# Fitting an antibody to a surface of mixed chemistry

How can one antibody cover hydrophobic side chains, satisfy the backbone of a strand and accommodate charges of both signs? That was the problem posed by a site on 3-oxoacyl-[acyl-carrier-protein] reductase from Acetobacteraceae. All structures and binding effects described here were computed, and only experiments could confirm them.

The target sequence, possibly just part of the enzyme, was: MNQKYVALVTGANRGIGYSIAKQLIAAGIDVIGTYYTNEAEAQAAKTALSTDTAKLRMLKLDISDYTTFATFTA

The starting antibody variable domains were: VH: EVQLVESGGGLVQPGGSLRLSCAASGFSLNDNDMHWVRQAPGKGLEWVASISLLMETISYADSVKGRFTISADTSKNTAYLQMNSLRAEDTAVYYCARDTMYVELGIVTQFMAYWGQGTLVTVSS VL: DIQMTQSPSSLSASVGDRVTITCRASQSVDNLLAWYQQKPGKAPKLLIYSASNLESGVPSRFSGSRSGTDFTLTISSLQPEDFATYYCQQRFVDPLTFGQGTKVEIK

In silico complex, binder last:
């Protein structure tokens, strides 16, 4: 039975965020990763890291769309 | 400001079809999950369908599978519920709703924080 | 499917009363439980998310708690604007399911 929990990883398109997202996906945990501007790099991360059992999905951080999150704490 | 406006309700005969629209403003459907929830007259709330463009998932209540289709048109920022093979028991006010993401300790949960005004669908001979 | 059973189905109370509404899940939903308020002719309004967290803008007289699969919504001092129907909803697994509702009426 799949739970409705998803991990949030900031800056998942590169660097430390990418590495964290990779490890969570490998552990079978779905991830929402964020990026600022580099959509191509975000799409590449999604494709490279997603598996049949856990998926990475990339959310662009845009200050004008802040209503997506009720609260955001790192 | 987040707003959701449903339209397309009306009177339809059993076996007929109807398409509901949920026009969204103040946010993008690409990033925000959407639901249809209905309420028969004098009755409680019943979840109907969900779409997440972000997670690339769609789900339906068993009572509507094969008859209803949820979709979205991102160019119009509008979600739809195509209702086919309508039955008397589908008579209800249909609400669209949007999730808000709540984040605690790196975990995302979602709950329906924004709702439209509803649109009435009546299925009757 | 997870059934959500609310009790009572309705209650009458006076302004100032402490009101308690319960919701039982037929199996574990962790803390992925919401409470909604609905007034006649209006859409539901989210009150409590994740069993016990107060949604922004909701008065502090509302609170939620969990004991296993039993969830409680409490209104510490009922106000005239609180006469409404209340629904719980689980978000643990599809299909998403609501309780049947509890109508709170003025005595």
């Amino acid at each position: 039975m799949n739970q409705k929990y998803v991990a949030l990883v900031t800056g998942a398109n590169r660097g430390i965020g990418y590495s964290i997202a990779k490890q969570l996906i490998a552990a079978g945990i779905d991830v929402i990763g964020t990026y600022y501007t580099n959509e191509a790099e975000a799409q590449a991360a999604k494709t490279a890291l997603s598996t049949d059992t856990a998926k990475l999905r990339m959310l662009k951080l845009d200050i004008s769309d802040y209503t997506t999150f009720a609260t955001f704490t790192a | 400001e987040v707003q959701l406006v449903e339209s397309g309700g009306g009177l339809v005969q059993p076996g007929g079809s109807l398409r509901l629209s949920c026009a969204a403003s103040g946010f993008s459907l690409n990033d925000n999950d959407m639901h249809w929830v209905r309420q028969a007259p004098g009755k409680g709330l019943e979840w109907v369908a969900s779409i997440s463009l972000l997670m690339e998932t769609i789900s339906y209540a068993d009572s509507v599978k094969g008859r209803f289709t949820i979709s979205a048109d991102t160019s119009k920022n509008t979600a739809y519920l195509q209702m086919n093979s309508l039955r008397a028991e589908d008579t209800a006010v249909y609400y669209c709703a949007r999730d808000t993401m709540y984040v605690e300790l790196g975990i995302v949960t979602q709950f329906m924080a924004y709702w439209g005004q509803g649109t009435l669908v009546t299925v009757s001979s | 499917d997870i059934q959500m059973t609310q009790s009572p189905s309705s209650l009458s109370a006076s302004v100032g009363d402490r009101v308690t509404i319960t919701c039982r899940a037929s199996q574990s939903v962790d803390n992925l439980l919401a409470w909604y308020q609905q007034k006649p002719g209006k859409a539901p309004k989210l009150l409590i998310y994740s069993a016990s967290n107060l949604e922004s803008g909701v008065p502090s007289r509302f609170s939620g708690s969990r004991s296993g699969t039993d969830f409680t919504l409490t209104i510490s001092s009922l106000q005239p604007e609180d006469f409404a129907t209340y629904y719980c909803q689980q978000r643990f697994v599809d299909p998403l399911t609501f309780g049947q509702g509890t109508k709170v009426e003025i005595k």

Numbering ran sequentially along each chain, without an antibody numbering scheme. Each design was made from, and compared with, the best one so far, called the parent sequence.

## 1. Light-chain F92V and V93F

The first design combined light-chain F92V and V93F in CDR-L3 and scored level with the parent sequence. Phe92 had rested against target Gln3, which valine only brushed, while the new Phe93 settled against target Asn2. Moving the ring along the loop seemed to trade one contact for another.

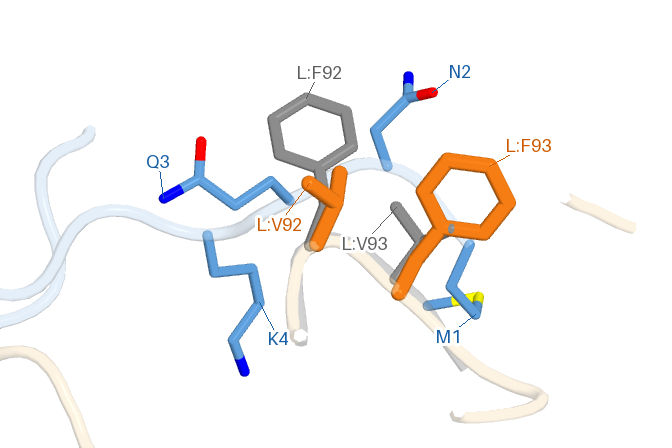
Light-chain F92V and V93F are shown with old side chains in gray, new ones in orange, and target Met1, Asn2, Gln3 and Lys4 in blue. Each close-up shows one of several predicted models, with close polar atoms joined by dashes; the description keeps to bonds found in a majority of the models.

## 2. Heavy-chain L54S and Y114K

Heavy-chain L54S in CDR-H2, together with Y114K in CDR-H3, scored far below the parent sequence. Leu54 had lain against target Ile32 and Arg57, whereas Tyr114 had only grazed target Thr67. No reliable pose emerged. Lost hydrophobic contact at position 54 was a plausible cause, but the two changes could not be separated.

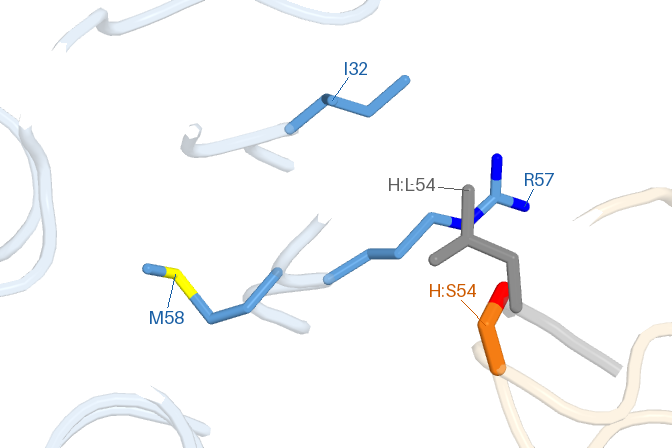
Heavy-chain L54S is shown with target Ile32, Arg57 and Met58.

## 3. Heavy-chain L54Y

With heavy-chain L54Y alone, the design scored far below the parent sequence. The antibody could not be placed with confidence, so the new contacts were unknown. Perhaps the space beside target Ile32 and Arg57 suited a branched leucine better than a long, flat tyrosine.

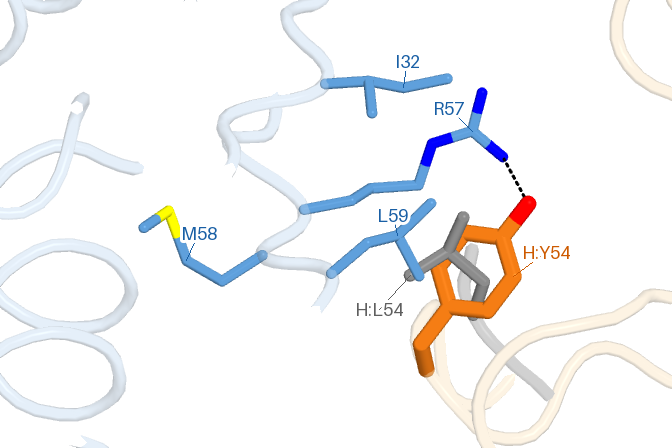
Heavy-chain L54Y appears beside target Ile32, Arg57, Met58 and Leu59.

## 4. Heavy-chain T100S

Heavy-chain T100S in CDR-H3 scored about the same as the parent sequence. Threonine had sat against target Ala70, and serine, one methyl group smaller, only skimmed that residue and target Thr68. The methyl apparently contributed little.

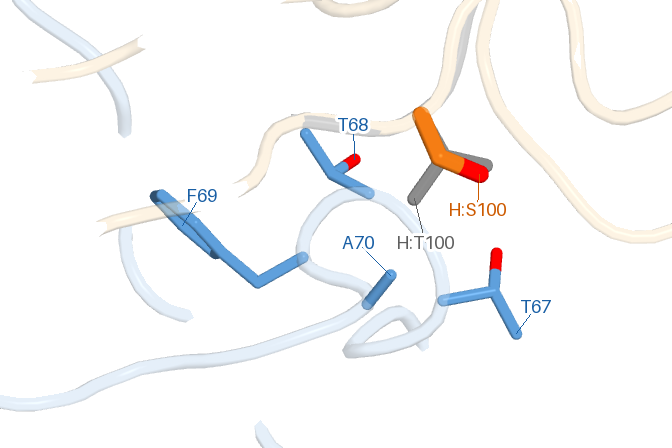
Heavy-chain T100S is drawn with target Thr67 through Ala70.

## 5. Heavy-chain T109G and light-chain D30N

Pairing heavy-chain T109G in CDR-H3 with light-chain D30N in CDR-L1 gave a design that scored far below the parent sequence. Both original residues had touched target Tyr5, and the variant had no dependable pose. Glycine might have loosened its loop, or the lost negative charge might have mattered.

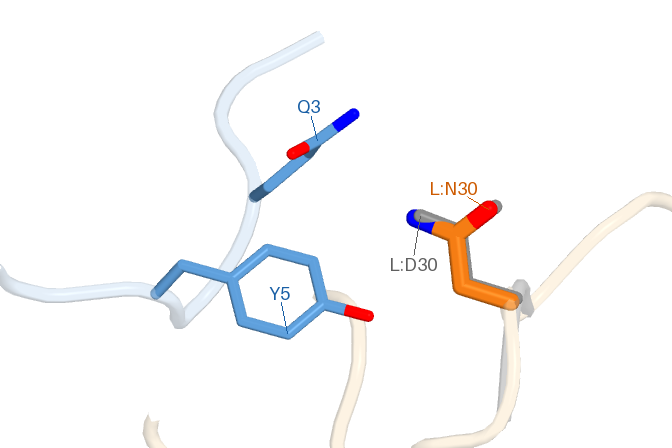
Light-chain D30N, overlaid on the earlier design's pose, is shown with target Gln3 and Tyr5.

## 6. Heavy-chain D31A

Heavy-chain D31A in CDR-H1 scored above the parent sequence and was carried forward. Aspartate had contacted target Leu59, but had also held a negative charge near target Asp65. Alanine made only light contact with target Leu59 and Thr68, so relief of charge repulsion was the likely benefit.

Nearby, heavy-chain Asn32 shifted its hydrogen bond to the backbone of target Thr68. Heavy-chain Leu54 and Glu56 also gained packing against target Leu59 and Arg57, respectively.

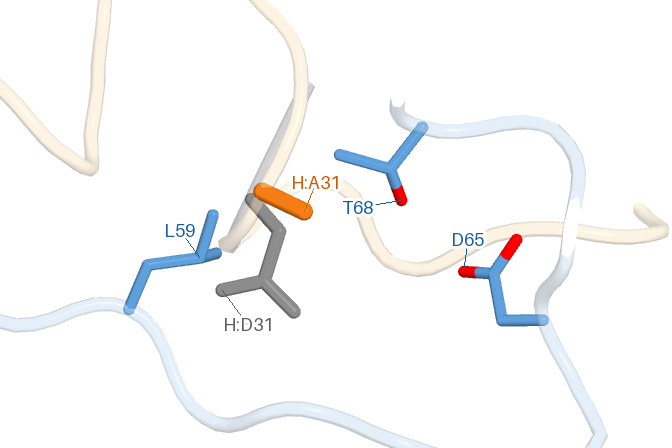
Heavy-chain D31A appears with target Leu59, Asp65 and Thr68.

## 7. Heavy-chain N32F and V103R

The design carrying heavy-chain N32F in CDR-H1 and V103R in CDR-H3 scored far below the parent sequence. Phe32 still touched target Thr68 but could not supply asparagine's hydrogen bond. Val103 had nestled against target Leu8 and Phe69, while arginine met target Leu8 and Phe72. The missing bond, a charge among hydrophobic residues, or both could have been responsible.

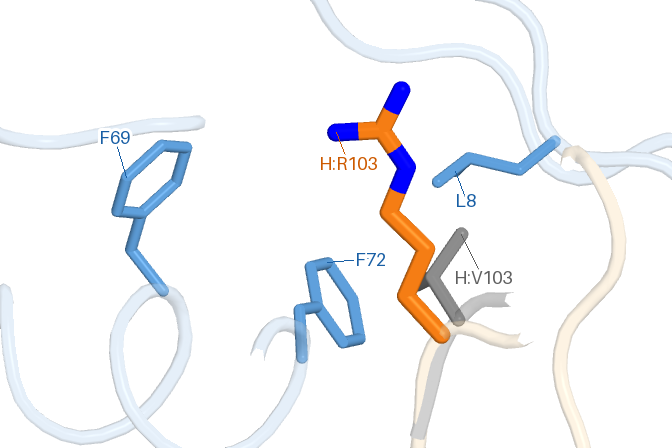
Heavy-chain V103R is shown among target Leu8, Phe69 and Phe72.

## 8. Heavy-chain S28T

Heavy-chain S28T in CDR-H1 scored on a par with the parent sequence. Serine had scarcely reached target Asp65, whereas threonine formed a backbone hydrogen bond to it. Elsewhere, heavy-chain Leu54 lost contact with target Leu59. The added bond brought no net gain, and serine stayed.

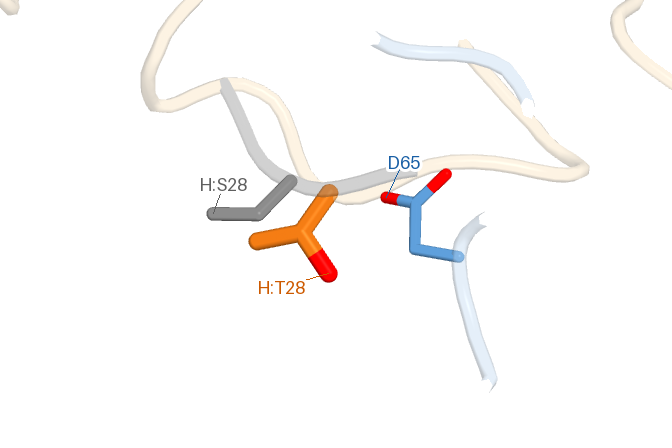
Heavy-chain S28T is drawn beside target Asp65.

## 9. Heavy-chain V108F

Next came heavy-chain V108F in CDR-H3, which scored far below the parent sequence. The backbone hydrogen bond with target Val6 survived, but where valine had met target Leu8, the ring lay against target Val6 and Ile32. Heavy-chain Met101 lost its own contact with that isoleucine, and heavy-chain Leu54 lost target Arg57. The larger side chain appeared to crowd its neighbours.

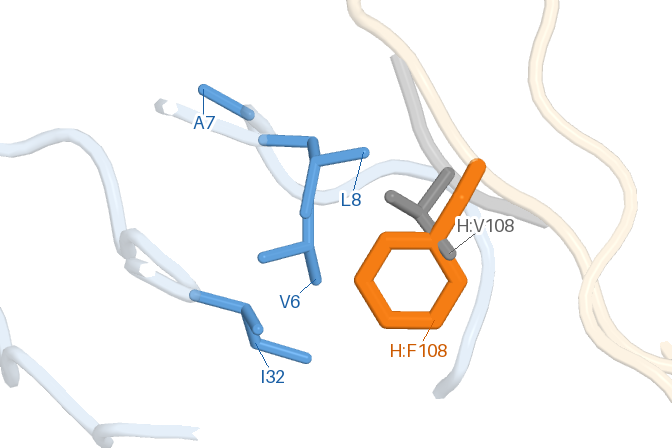
Heavy-chain V108F appears with target Val6, Ala7, Leu8 and Ile32.

## 10. Heavy-chain E56Y and light-chain N31F

Together, heavy-chain E56Y in CDR-H2 and light-chain N31F in CDR-L1 scored far below the parent sequence. Glu56 had formed salt bridges with target Lys46 and Arg57, and Asn31 had hydrogen-bonded to target Tyr5. The new pose was uncertain, but neither replacement had the chemistry to reproduce those interactions, which probably explained the drop.

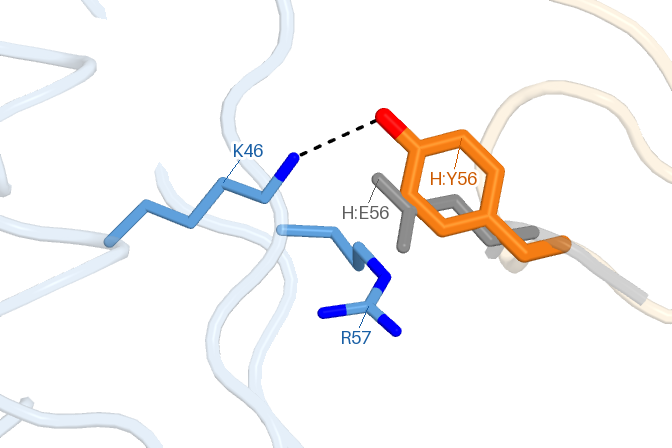
Heavy-chain E56Y is shown with target Lys46 and Arg57.

## 11. Heavy-chain L54Y

Heavy-chain L54Y, now in the background containing heavy-chain Ala31, again scored far below the parent sequence. Leucine had spanned target Ile32, Arg57 and Leu59, but tyrosine kept only Ile32. Heavy-chain Met55 and Glu56 lost packing too, suggesting that the ring disturbed the fit of CDR-H2.

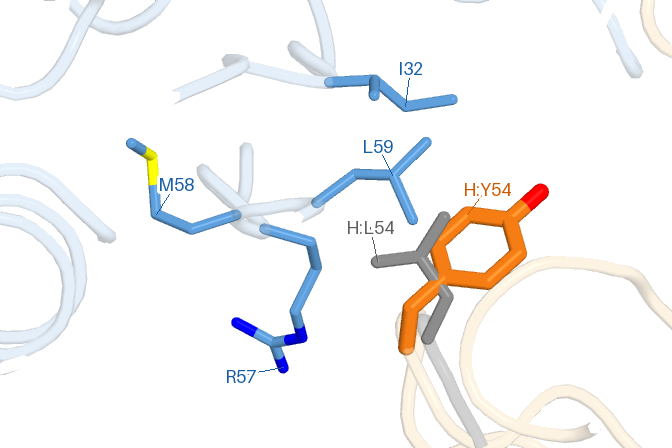
Heavy-chain L54Y is drawn with target Ile32 and Arg57 through Leu59.

## 12. Light-chain L32F and D94S

Light-chain L32F in CDR-L1 and D94S in CDR-L3 scored roughly even with the parent sequence. Leu32 had touched target Lys4 and Tyr5, while phenylalanine retained only Tyr5. Ser94 gave up aspartate's salt bridge to Lys4 and merely brushed target Met1. Gains elsewhere, including light-chain Phe92 against target Tyr5, may have compensated.

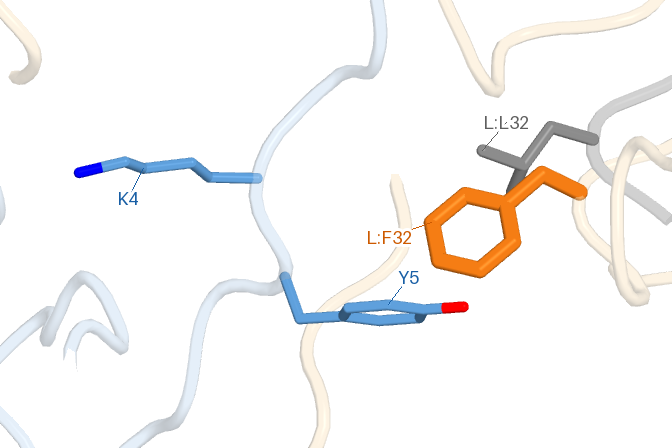
Light-chain L32F appears beside target Lys4 and Tyr5.

## 13. Light-chain V93P and D94E

With light-chain V93P and D94E in CDR-L3, the design scored above the parent sequence, and both changes were kept. Yet both positions lost contacts. Valine had touched target Asn2, while proline had no lasting partner. Aspartate had paired with target Lys4, while glutamate only grazed target Met1.

Instead, light-chain Asp30 exchanged its packing against target Tyr5 for a salt bridge to Lys4, and light-chain Phe92 also reached that lysine. Proline restricts the backbone and might have repositioned the loop, although neither change was tested alone.

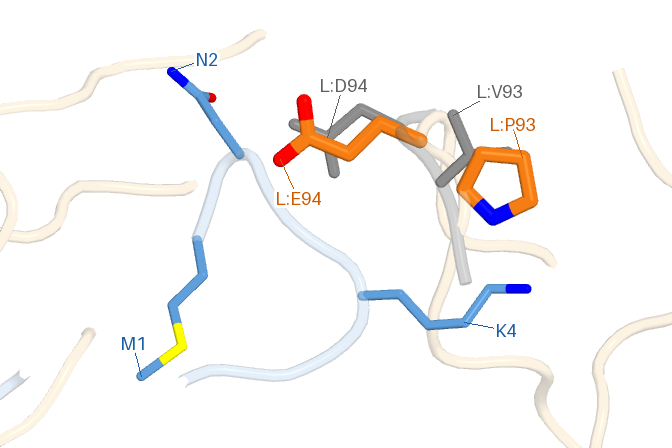
Light-chain V93P and D94E are shown with target Met1, Asn2 and Lys4.

## 14. Light-chain L32Y

Light-chain L32Y scored below the new parent sequence. Tyrosine stayed against target Lys4 and hydrogen-bonded to its backbone, but lacked leucine's contact with target Tyr5. The salt bridge from light-chain Asp30 also disappeared, as did the contact between heavy-chain Thr109 and target Tyr5. Those losses seemingly outweighed the new bond.

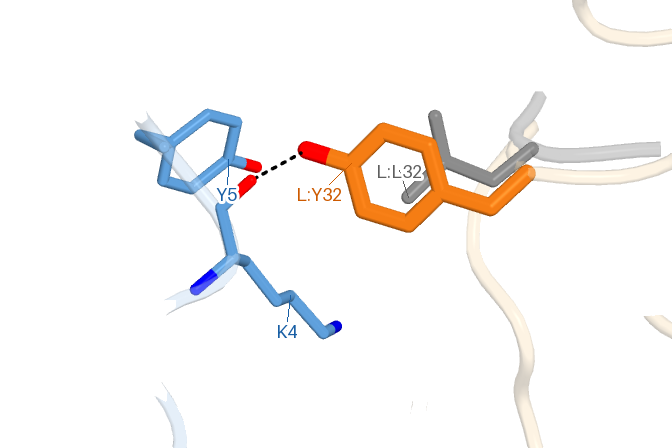
Light-chain L32Y is drawn with target Lys4 and Tyr5.

## 15. Heavy-chain E56Y and V103K

The combination of heavy-chain E56Y and V103K scored far below the parent sequence. Tyr56 hydrogen-bonded to target Lys46 and leaned on target Arg57, but the salt bridges were gone. Lys103 kept valine's partners, target Leu8 and Phe69, while bringing a charge to that nonpolar patch. With the same neighbours still in reach, poorer charge matching at either position was a reasonable explanation.

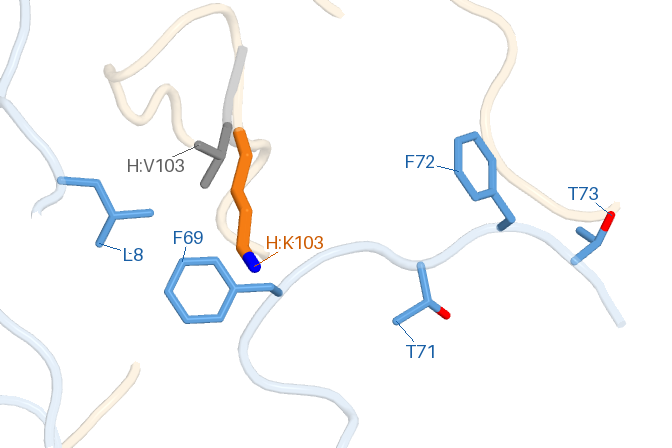
Heavy-chain V103K appears with target Leu8, Phe69 and Thr71 through Thr73.

## 16. Heavy-chain G106S

Heavy-chain G106S in CDR-H3 scored much like the parent sequence and was not kept. Serine preserved glycine's hydrogen bond with target Leu8. Because that bond joined two backbones, a small side chain could apparently be added without consequence.

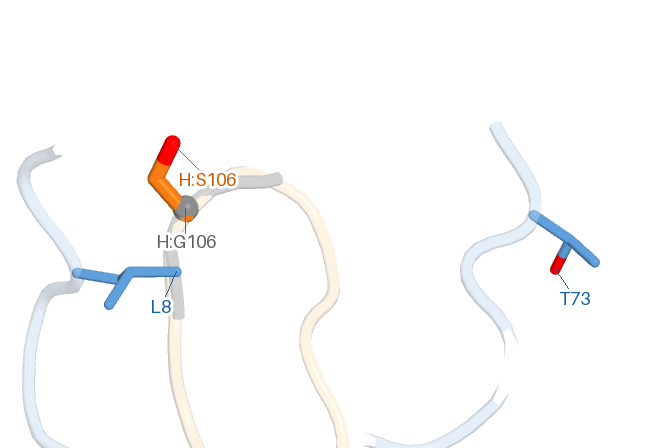
Heavy-chain G106S is shown beside target Leu8 and Thr73.

## 17. Heavy-chain T109I and light-chain E94D

Heavy-chain T109I with light-chain E94D scored about level with the parent sequence, which remained in place. Ile109 met target Tyr5 as threonine had, suggesting that the hydroxyl was dispensable. Asp94, like glutamate, only skimmed target Met1 and did not recover its old salt bridge. This hinted that proline had mattered more in design 13, though the accompanying change left that unproven.

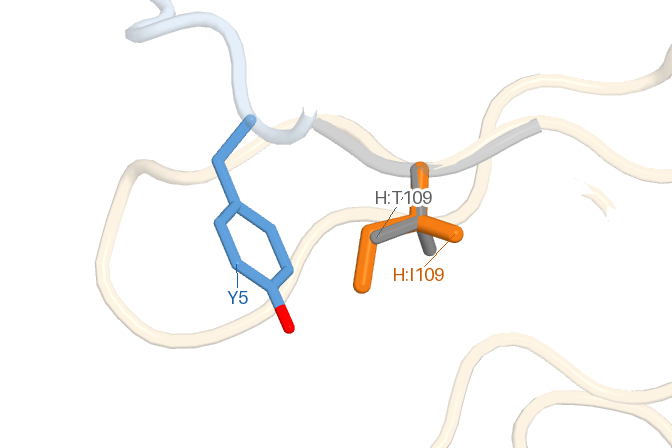
Heavy-chain T109I is drawn beside target Tyr5.

## The resulting antibody and its lessons

The best overall was design 13, carrying heavy-chain D31A and light-chain V93P and D94E. It scored far above the starting antibody, and its interface was predicted with moderate confidence.

Its sequence was: VH: EVQLVESGGGLVQPGGSLRLSCAASGFSLNANDMHWVRQAPGKGLEWVASISLLMETISYADSVKGRFTISADTSKNTAYLQMNSLRAEDTAVYYCARDTMYVELGIVTQFMAYWGQGTLVTVSS VL: DIQMTQSPSSLSASVGDRVTITCRASQSVDNLLAWYQQKPGKAPKLLIYSASNLESGVPSRFSGSRSGTDFTLTISSLQPEDFATYYCQQRFPEPLTFGQGTKVEIK

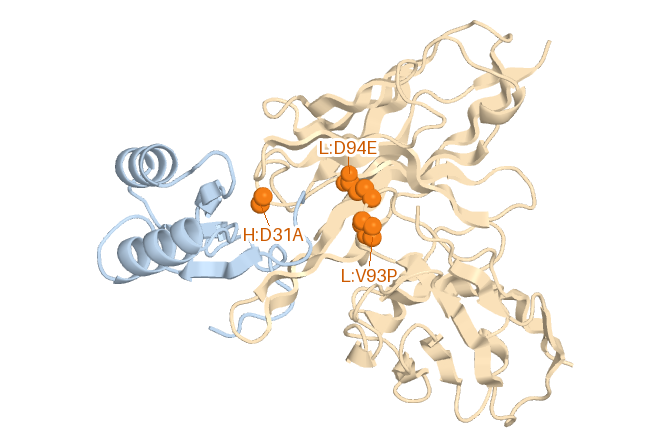
The whole final complex shows the target in pale blue, the antibody in pale orange, and the side chains changed from the start as orange spheres.

The predictions favored an interface built around heavy-chain CDR-H3. Its Gly106 and Val108 formed backbone hydrogen bonds with target Leu8 and Val6, while its Arg98 and Met101 bonded to the target loop from Thr67 to Ala70. Aliphatic side chains of modest size were preferred at heavy-chain Leu54 and Val108, and probably at Val103. Heavy-chain positions 28, 100, 106 and 109 tolerated modest changes.

Around that core, the predictions favored matching the target's charges: neutral alanine at heavy-chain position 31 near target Asp65 and, on less direct evidence, acids at heavy-chain position 56 facing target Lys46 and Arg57 and at light-chain position 30 facing target Lys4. Light-chain Leu32 and Phe92 covered the target's N-terminal stretch, possibly helped by light-chain Pro93.

The clearest things to avoid were tyrosine at heavy-chain position 54, phenylalanine at heavy-chain position 108 and, less severely, tyrosine at light-chain position 32. Paired changes also cautioned against a positive charge at heavy-chain position 103, glycine at heavy-chain position 109, and removing the hydrogen bond from heavy-chain Asn32. Stronger predicted binding seemed to depend more on fitting shape and charge than on adding bulk or another hydrogen bond.